A binder for this site on the DUF5071 domain-containing protein from Leminorella grimontii has to meet two kinds of chemistry at once. Aromatic and aliphatic side chains offer surface to bury, but acids and arginines lie among them, and covering a charge without giving it a partner is costly. All structures and changes in binding described here are predictions, not measurements.

The target sequence is: METEWYSERNQRELNLIYPNIADNMKMLPELDKSTIQDVIAFLLALFESSHVENICYARRQLWQISPSWLEAHFLPVVETLSCLGLFDYEDDWLYRRLLEAIAHSPALLEQAIVRGEGALNLEVLEAAEDFRRYLPNGTNYFVTFLAQEDLERGK

The starting binder sequence is: GETIEEGADKAKSRASERRAEIARKIEKIAVEVAKEEGLSPSDGPKRVSLLGEKLKEKGINLPDEEVFHISNKVMLRLLIN

Modelled complex:
Amino acid sequence: METEWYSERNQRELNLIYPNIADNMKMLPELDKSTIQDVIAFLLALFESSHVENICYARRQLWQISPSWLEAHFLPVVETLSCLGLFDYEDDWLYRRLLEAIAHSPALLEQAIVRGEGALNLEVLEAAEDFRRYLPNGTNYFVTFLAQEDLERGK
Amino acid sequence: GETIEEGADKAKSRASERRAEIARKIEKIAVEVAKEEGLSPSDGPKRVSLLGEKLKEKGINLPDEEVFHISNKVMLRLLIN
Repeated sequence: METEWYSERNQRELNLIYPNIADNMKMLPELDKSTIQDVIAFLLALFESSHVENICYARRQLWQISPSWLEAHFLPVVETLSCLGLFDYEDDWLYRRLLEAIAHSPALLEQAIVRGEGALNLEVLEAAEDFRRYLPNGTNYFVTFLAQEDLERGK
Repeated sequence: GETIEEGADKAKSRASERRAEIARKIEKIAVEVAKEEGLSPSDGPKRVSLLGEKLKEKGINLPDEEVFHISNKVMLRLLIN
């Protein structure tokens, strides 16, 4: 019911940015820079939602994108969006959603942890510390939990 | 009137303030509940969703997104040595 509404709306809104991108997120790296920025801005904006289904939808879409591309290009895009006021590294809610969305890529996760370690918000620093302590454990149980959460909540 | 983007910005600001307050009050309880129930991220989100139900039983009635936020934080912390 409400979950179906958000999923359908998110698909439609993404496809207005670029035709059929909602079903073909793997192709995002092949698009021009402004389109890449617009798609990622839309997905990051879903992290602000009070509806968990939107957060899980955004995470599922980001996980479709090649980890190697994300490692090289994702955080520079997020930084550009932050300068435009479309993402806030000082918002501990958004920062945790960002770290969760890239937890499947340890190298990328570490880069984002470093970025948050310069924050003034103590809750952002706490999040960075939590994920830094997680990095060396060598398990992916948290990533598996997040993937199952996306399947359960992202309908 | 306000645009959808303006409404989202206001909702974000209010949610951020509420998250901070709620997180401090319930993190201790949430850790205790997780220990009592033997919860682990390896159990999956269906079993972990018990956290929200147990908080409700204790009279802590949070919006769904706040339960989501706290539960993800607790599950991560259970994996940290």

The binder presents mainly its third helix to the target. Each trial mutates the best binder so far, called the parent, and is compared with it.

## Trial 1: positions 72 and 75

Our model estimates that serine in place of Asn72, with glutamine in place of Met75, greatly diminishes binding. Both original residues lie on the third helix against the target's Phe145, and Asn72 hydrogen-bonds to its Glu149. The variant has no reliable pose, so lost cover for Phe145 is only a possible explanation.

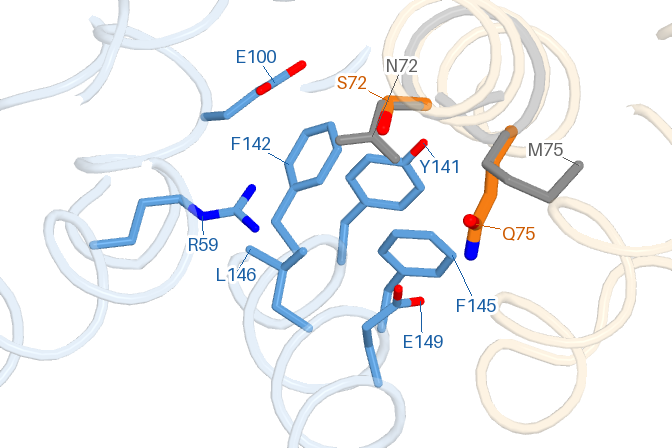
Ser72 and Gln75 near the target's Phe145 and Glu149, with old side chains gray, new ones orange and target residues blue. The close-ups each come from a single predicted structure, whose polar contacts are dashed; the discussion ignores those that don't recur across predictions.

## Trial 2: positions 45 and 72

If alanine in place of Pro45 and serine in place of Asn72 are introduced, binding is predicted to weaken. Pro45, on the second helix, rests against the target's Phe145, Gln148, Glu149 and Glu152, whereas alanine only grazes that area. Ser72 hydrogen-bonds to the target's Glu100 instead of Glu149 and leaves Phe145. Both smaller side chains give up packing, so either could be responsible.

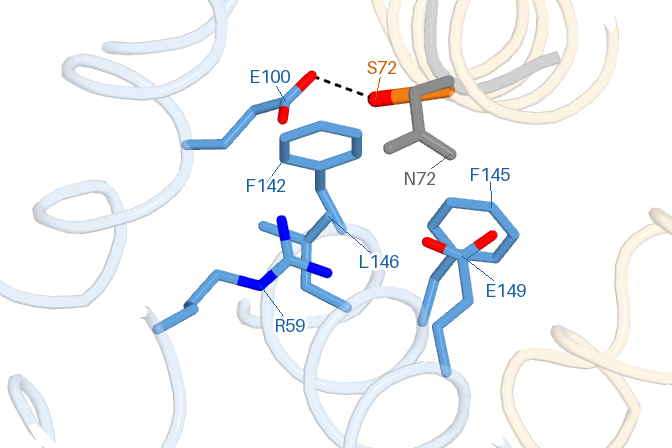
Ser72 near the target's Glu100, Phe145 and Glu149.

## Trial 3: positions 65 and 73

Introduced together, phenylalanine in place of Glu65 and glutamate in place of Lys73 give a severely compromised predicted affinity. In the parent, Glu65 lies against the target's Ser50 and Trp93, and Lys73 forms a salt bridge with its Glu126. No dependable pose emerges. Reversing the charge might suit the target's nearby Arg96, but would probably repel Glu126.

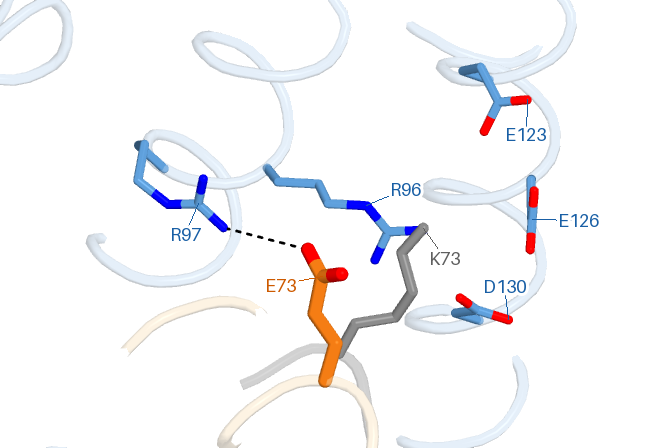
Glu73 near the target's Arg96, Glu126 and Asp130.

## Trial 4: positions 65 and 76

The model estimates that tyrosine in place of Glu65, with glutamine in place of Leu76, diminishes binding. Both keep their target neighbours: Ser50 and Trp93 for position 65, and Asp130, Phe131, Tyr134 and Phe142 for position 76. A polar amide plausibly suits that largely aromatic pocket less well than leucine, though the tyrosine may also contribute.

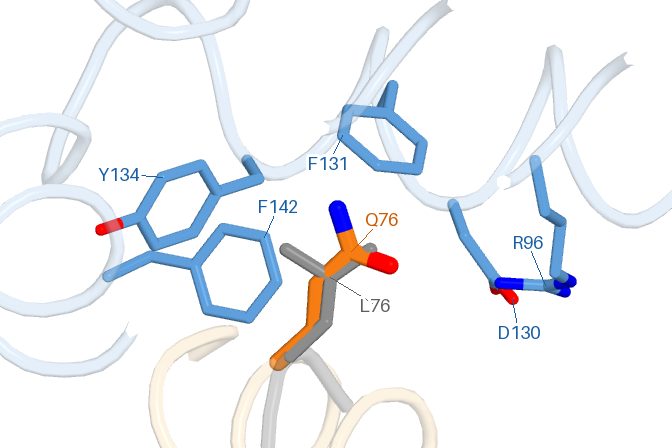
Gln76 among the target's Phe131, Tyr134 and Phe142.

## Trial 5: positions 65 and 72

With asparagine in place of Glu65 and leucine in place of Asn72, binding is expected to weaken. Asn65 keeps the old contacts and adds a hydrogen bond to the backbone of the target's Ser49. Leu72 reaches the target's Leu146 but leaves Phe145 and cannot hydrogen-bond to Glu149, which may cost more than the new contacts return.

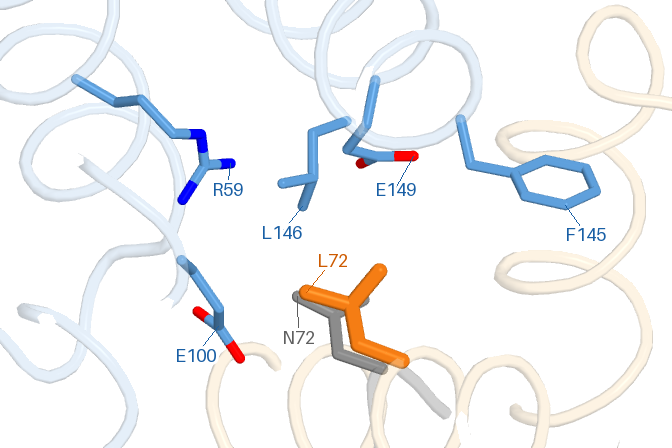
Leu72 near the target's Phe145, Leu146 and Glu149.

## Trial 6: positions 66 and 79

Histidine in place of Glu66 and isoleucine in place of Leu79 leave predicted affinity roughly conserved. His66 sits more fully against the target's Trp93. Ile79 retains the target's Tyr134, Tyr141 and Phe142 but loses a backbone hydrogen bond to Asn137. Either both mutations are tolerated or their effects cancel. The starting design remains the parent.

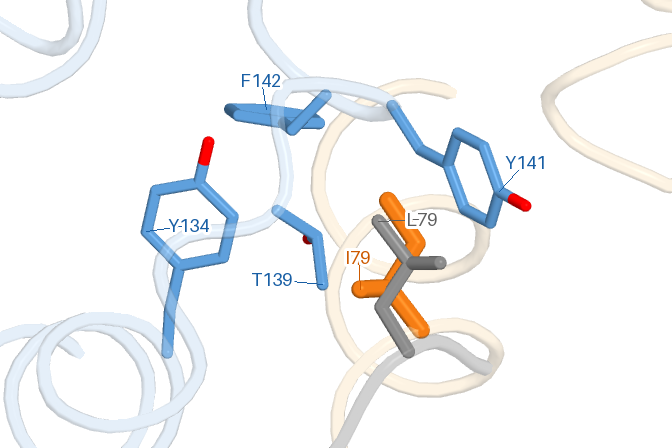
Ile79 beside the target's Tyr134, Tyr141 and Phe142.

## Trial 7: positions 61 and 63

Our model estimates that aspartate in place of Asn61, with lysine in place of Pro63, boosts binding. Neither original residue, in the loop before the third helix, touches the target steadily. Asp61 still does not, but Lys63 forms a salt bridge with the target's Glu53.

The pose also shifts: the binder's Lys56 pairs with the target's Glu149, while its Arg24 parts from the target's Glu123. Charge pairing is a likely contributor, though removing proline may also free the loop. This variant becomes the parent.

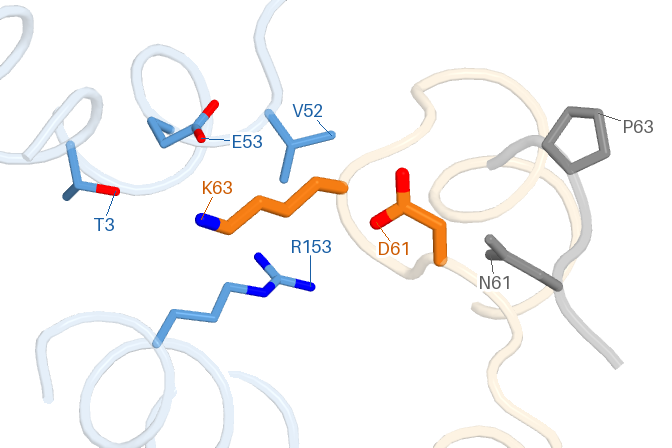
Lys63 and Asp61 with the target's Glu53 and Arg153, the old binder laid onto the new pose.

## Trial 8: positions 45 and 65

If phenylalanine in place of Pro45 and leucine in place of Glu65 are introduced, predicted binding falls sharply. Pro45 has no steady target contact in this parent, while Glu65 still meets the target's Ser50 and Trp93. Both replacements are hydrophobic, but without a trustworthy pose the contacts cannot explain the loss.

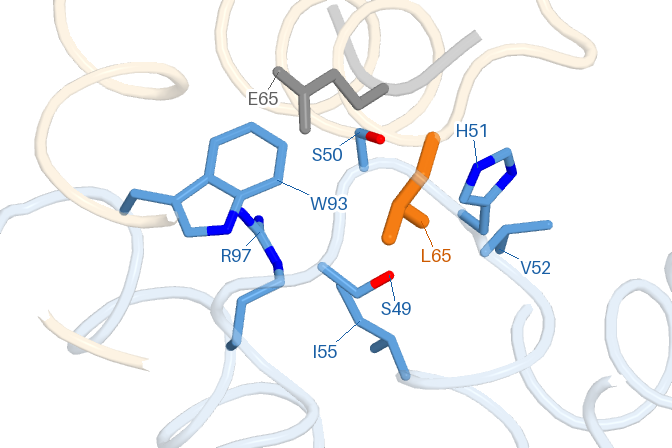
Leu65 near the target's Ser50 and Trp93.

## Trial 9: positions 45 and 62

Leucine in place of Pro45 and isoleucine in place of Leu62 give a much poorer predicted affinity. Leu45 gains the target's Tyr141 and Thr144, and Ile62, in the loop, hydrogen-bonds to Arg153 of the target through the backbone. The binder's Lys56 loses its salt bridge and its Leu79 leaves the target's Tyr134, but these changes hardly account for so large a drop.

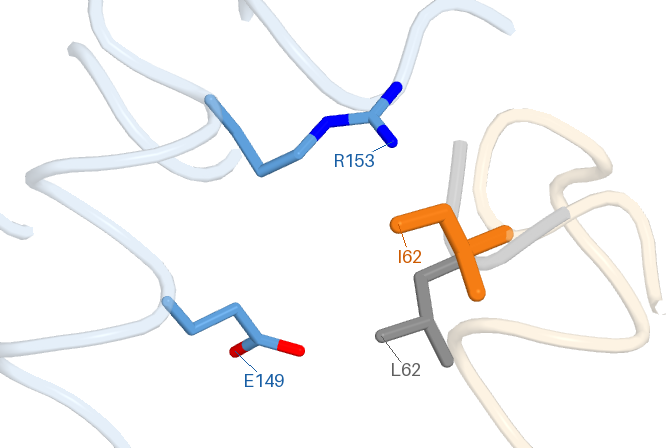
Ile62 near the target's Glu149 and Arg153.

## Trial 10: positions 62 and 72

The model estimates that valine in place of Leu62, with aspartate in place of Asn72, greatly diminishes binding. Val62 loses leucine's faint contacts. Asn72 hydrogen-bonds to the target's Glu100 in this parent, whereas aspartate puts a negative charge close to both Glu100 and Glu149. Repulsion could explain why the pose moves and the binder's Lys56 and Lys63 lose their salt bridges.

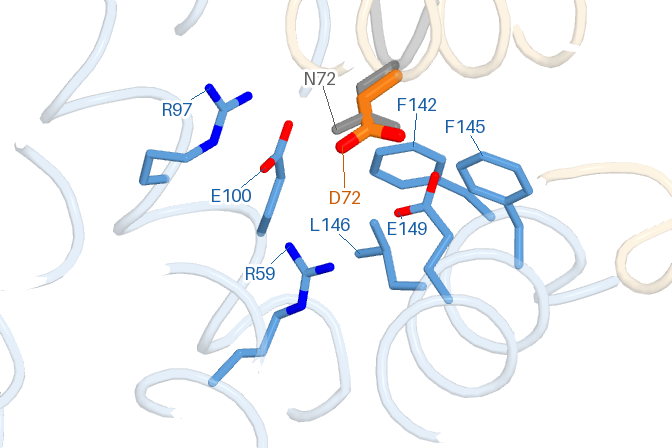
Asp72 near the target's Glu100 and Glu149.

## Trial 11: positions 52 and 56

With phenylalanine in place of Gly52 and asparagine in place of Lys56, both on the second helix, binding is expected to weaken. The new ring lies against the target's Phe145, Glu149 and Glu152, but Asn56 cannot keep lysine's salt bridge to Glu149. Covering acids while removing their positive partner looks like a poor exchange.

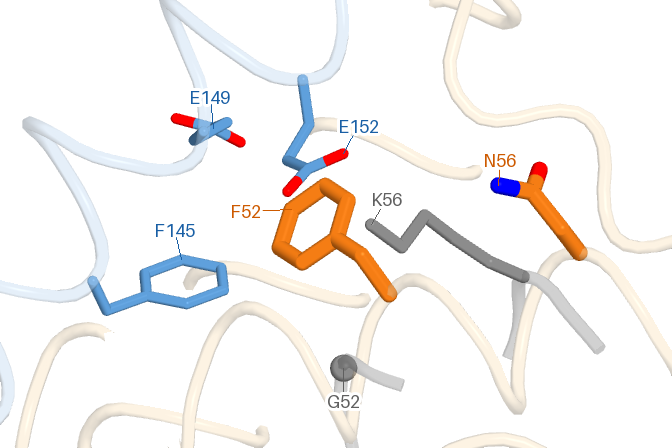
The binder's Phe52 and Asn56 near the target's Phe145, Glu149 and Glu152.

## Trial 12: positions 63 and 68

Introduced together, leucine in place of Lys63 and tryptophan in place of Phe68 give about the same modelled affinity. Leu63 forfeits the salt bridge to the target's Glu53. Trp68 keeps phenylalanine's place on the target's Val52, Ile55 and Cys56 and adds a hydrogen bond to Glu149. A gain may offset a loss, but neither is tested alone. The parent stays.

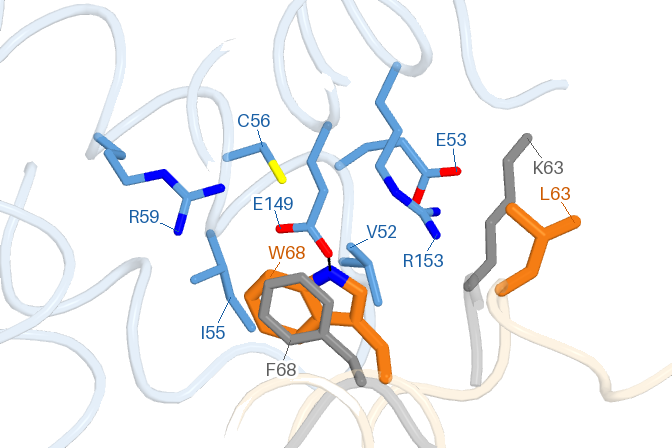
Trp68 and Leu63 near the target's Val52, Glu53, Ile55 and Glu149.

## Trial 13: positions 72 and 80

Our model estimates that lysine in place of Asn72, with tyrosine in place of Ile80, sharply diminishes binding. In the parent, Asn72 meets the target's Glu100 and Phe142, and Ile80, just past the third helix, its Arg133 and Tyr134. Lysine might seem to suit the nearby acids, yet no reliable pose results. Either larger side chain could be hard to accommodate.

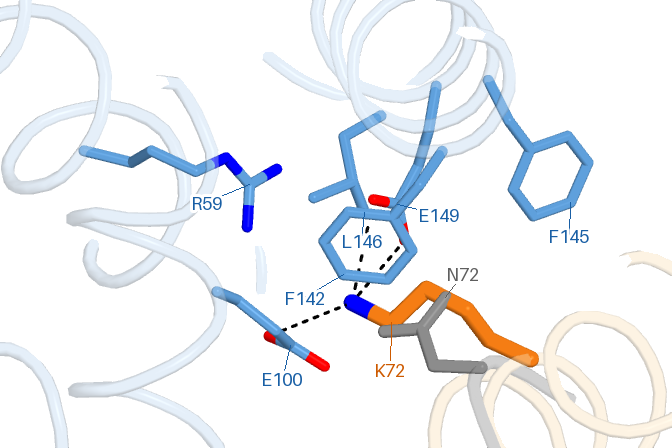
Lys72 near the target's Arg59, Glu100 and Glu149.

## Trial 14: positions 69 and 75

If leucine in place of His69 and valine in place of Met75 are introduced, binding is predicted to weaken greatly. His69 hydrogen-bonds to the target's Trp93 and lies against Arg96. Leucine cannot make that bond and meets the target's Val52, Ile55 and Trp93 in a shifted pose. Val75 keeps Phe145 and adds Phe142 on the target, but the binder's Lys56 and Lys63 salt bridges break. Histidine may help hold the helix in register.

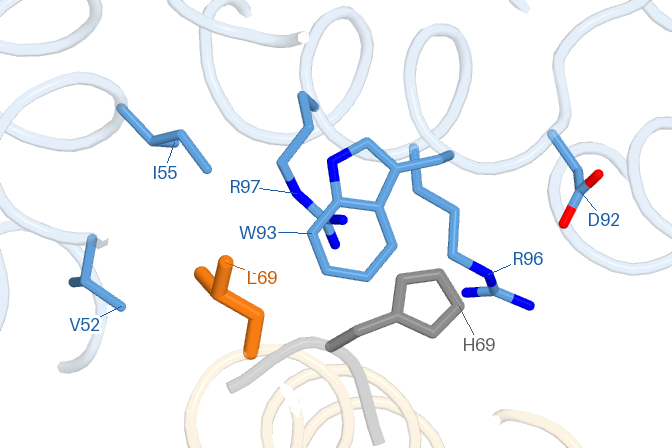
Leu69 near the target's Val52, Ile55 and Trp93.

## Trial 15: positions 62 and 65

Asparagine in place of Leu62 and tyrosine in place of Glu65 give a badly compromised predicted affinity. Leu62 only brushes the target's Val52 and Glu149, so it may matter more for shaping the loop. With no dependable pose, that effect cannot be separated from adding a ring beside the target's Trp93.

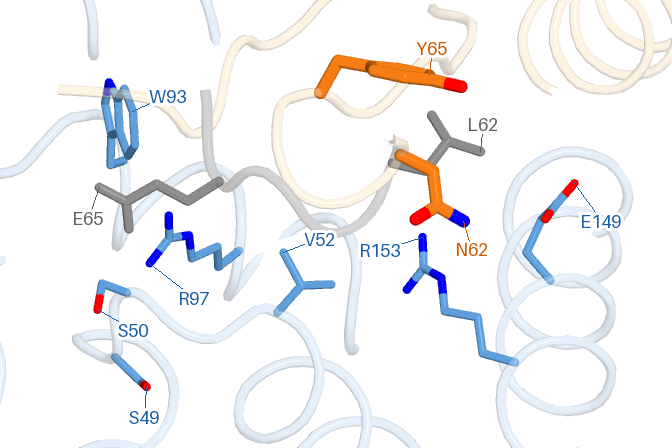
Tyr65 and Asn62 near the target's Val52, Trp93 and Arg153, the variant laid onto the earlier design's pose.

## Trial 16: positions 48 and 69

The model estimates that glutamate in place of Val48, with glycine in place of His69, diminishes binding. Glu48, on the second helix, pairs with the target's Arg153 but approaches the like charge of Glu149. Gly69 gives up histidine's hydrogen bond and most of its packing, and may loosen the helix. Again the pose shifts and the binder's Lys56 and Lys63 lose their partners.

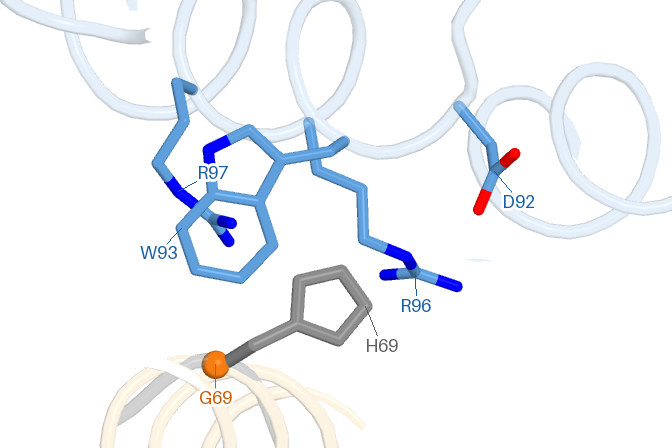
Gly69 near the target's Trp93, Arg96 and Arg97.

## Trial 17: positions 64 and 66

With glutamate in place of Asp64 and isoleucine in place of Glu66, binding is predicted to improve. Direct contacts do not explain this: Glu64 only skims the target's Val52, as aspartate does, and Ile66 touches its Trp93 less than Glu66 does. The benefit may be indirect, since the binder's Arg19 now pairs with the target's Asp92, and its Phe68 gains the target's Arg97 and Glu149. This variant becomes the parent.

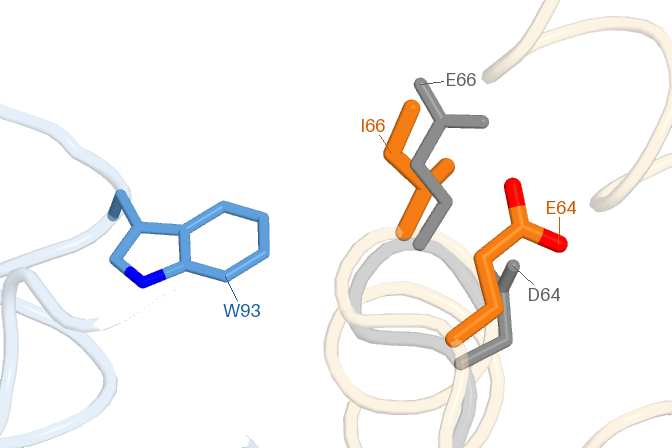
Ile66 and Glu64 with the target's Trp93.

## Trial 18: positions 15 and 45

Introduced together, glutamate in place of Ala15 and alanine in place of Pro45 give a far lower predicted affinity. Position 15, on the first helix, makes no steady target contact either way. Ala45 loses proline's packing on the target's Tyr141, the pose shifts, and the binder's Arg19 separates from the target's Asp92. Either mutation could disturb the seating.

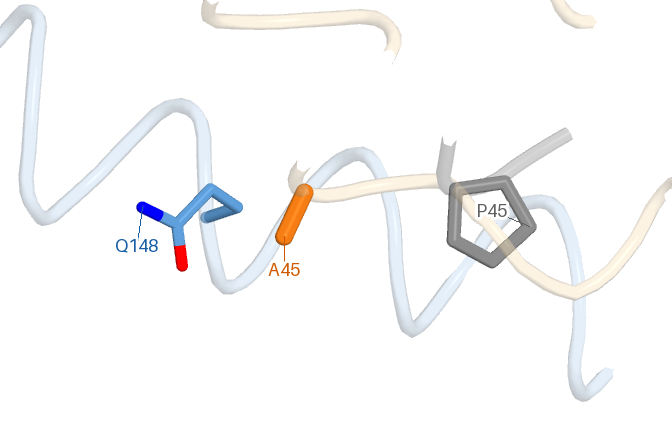
Ala45 near the target's Gln148, the old binder laid onto the new pose.

## What this target wants

The best design comes from trial 17 and carries Asp61, Lys63, Glu64 and Ile66. It has a confidently modelled interface and is predicted to bind far better than the start.

Its sequence is: GETIEEGADKAKSRASERRAEIARKIEKIAVEVAKEEGLSPSDGPKRVSLLGEKLKEKGIDLKEEIVFHISNKVMLRLLIN

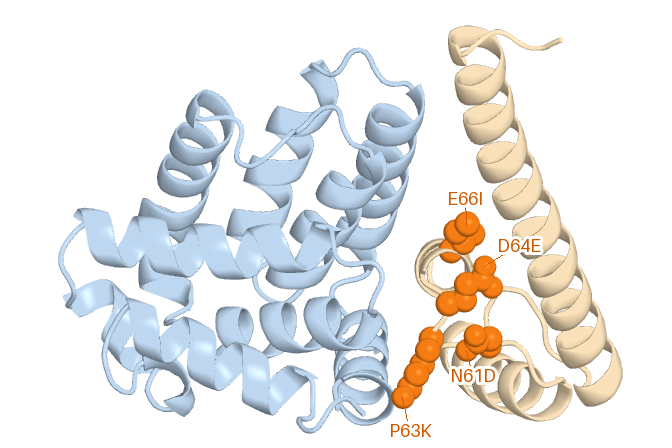
The final complex, with the target pale blue, the binder pale orange and side chains that differ from the start as orange spheres.

The predictions favor keeping the third helix's central contacts and adjusting its beginning and the preceding loop, although paired mutations leave individual contributions uncertain. They favor an aromatic residue at binder position 68, against the target's Val52, Ile55 and Cys56, and hydrophobic residues at 75, 76, 79 and 80, along its Phe131, Tyr134, Tyr141, Phe142 and Phe145.

Polar partners matter alongside these: the binder's His69 beside the target's Trp93 and Arg97, and a neutral Asn72 hydrogen-bonding to the target's Glu100 and Glu149. Positive residues at binder positions 19, 56, 63, 73 and 77 meet the target's acids.

The predictions argue against placing acids beside the target's own, or trading hydrogen bonds for hydrophobic contact. Every variant replacing the binder's Pro45, Leu62, Glu65, His69, Asn72 or Met75 is predicted to bind more weakly, so these are best left in place.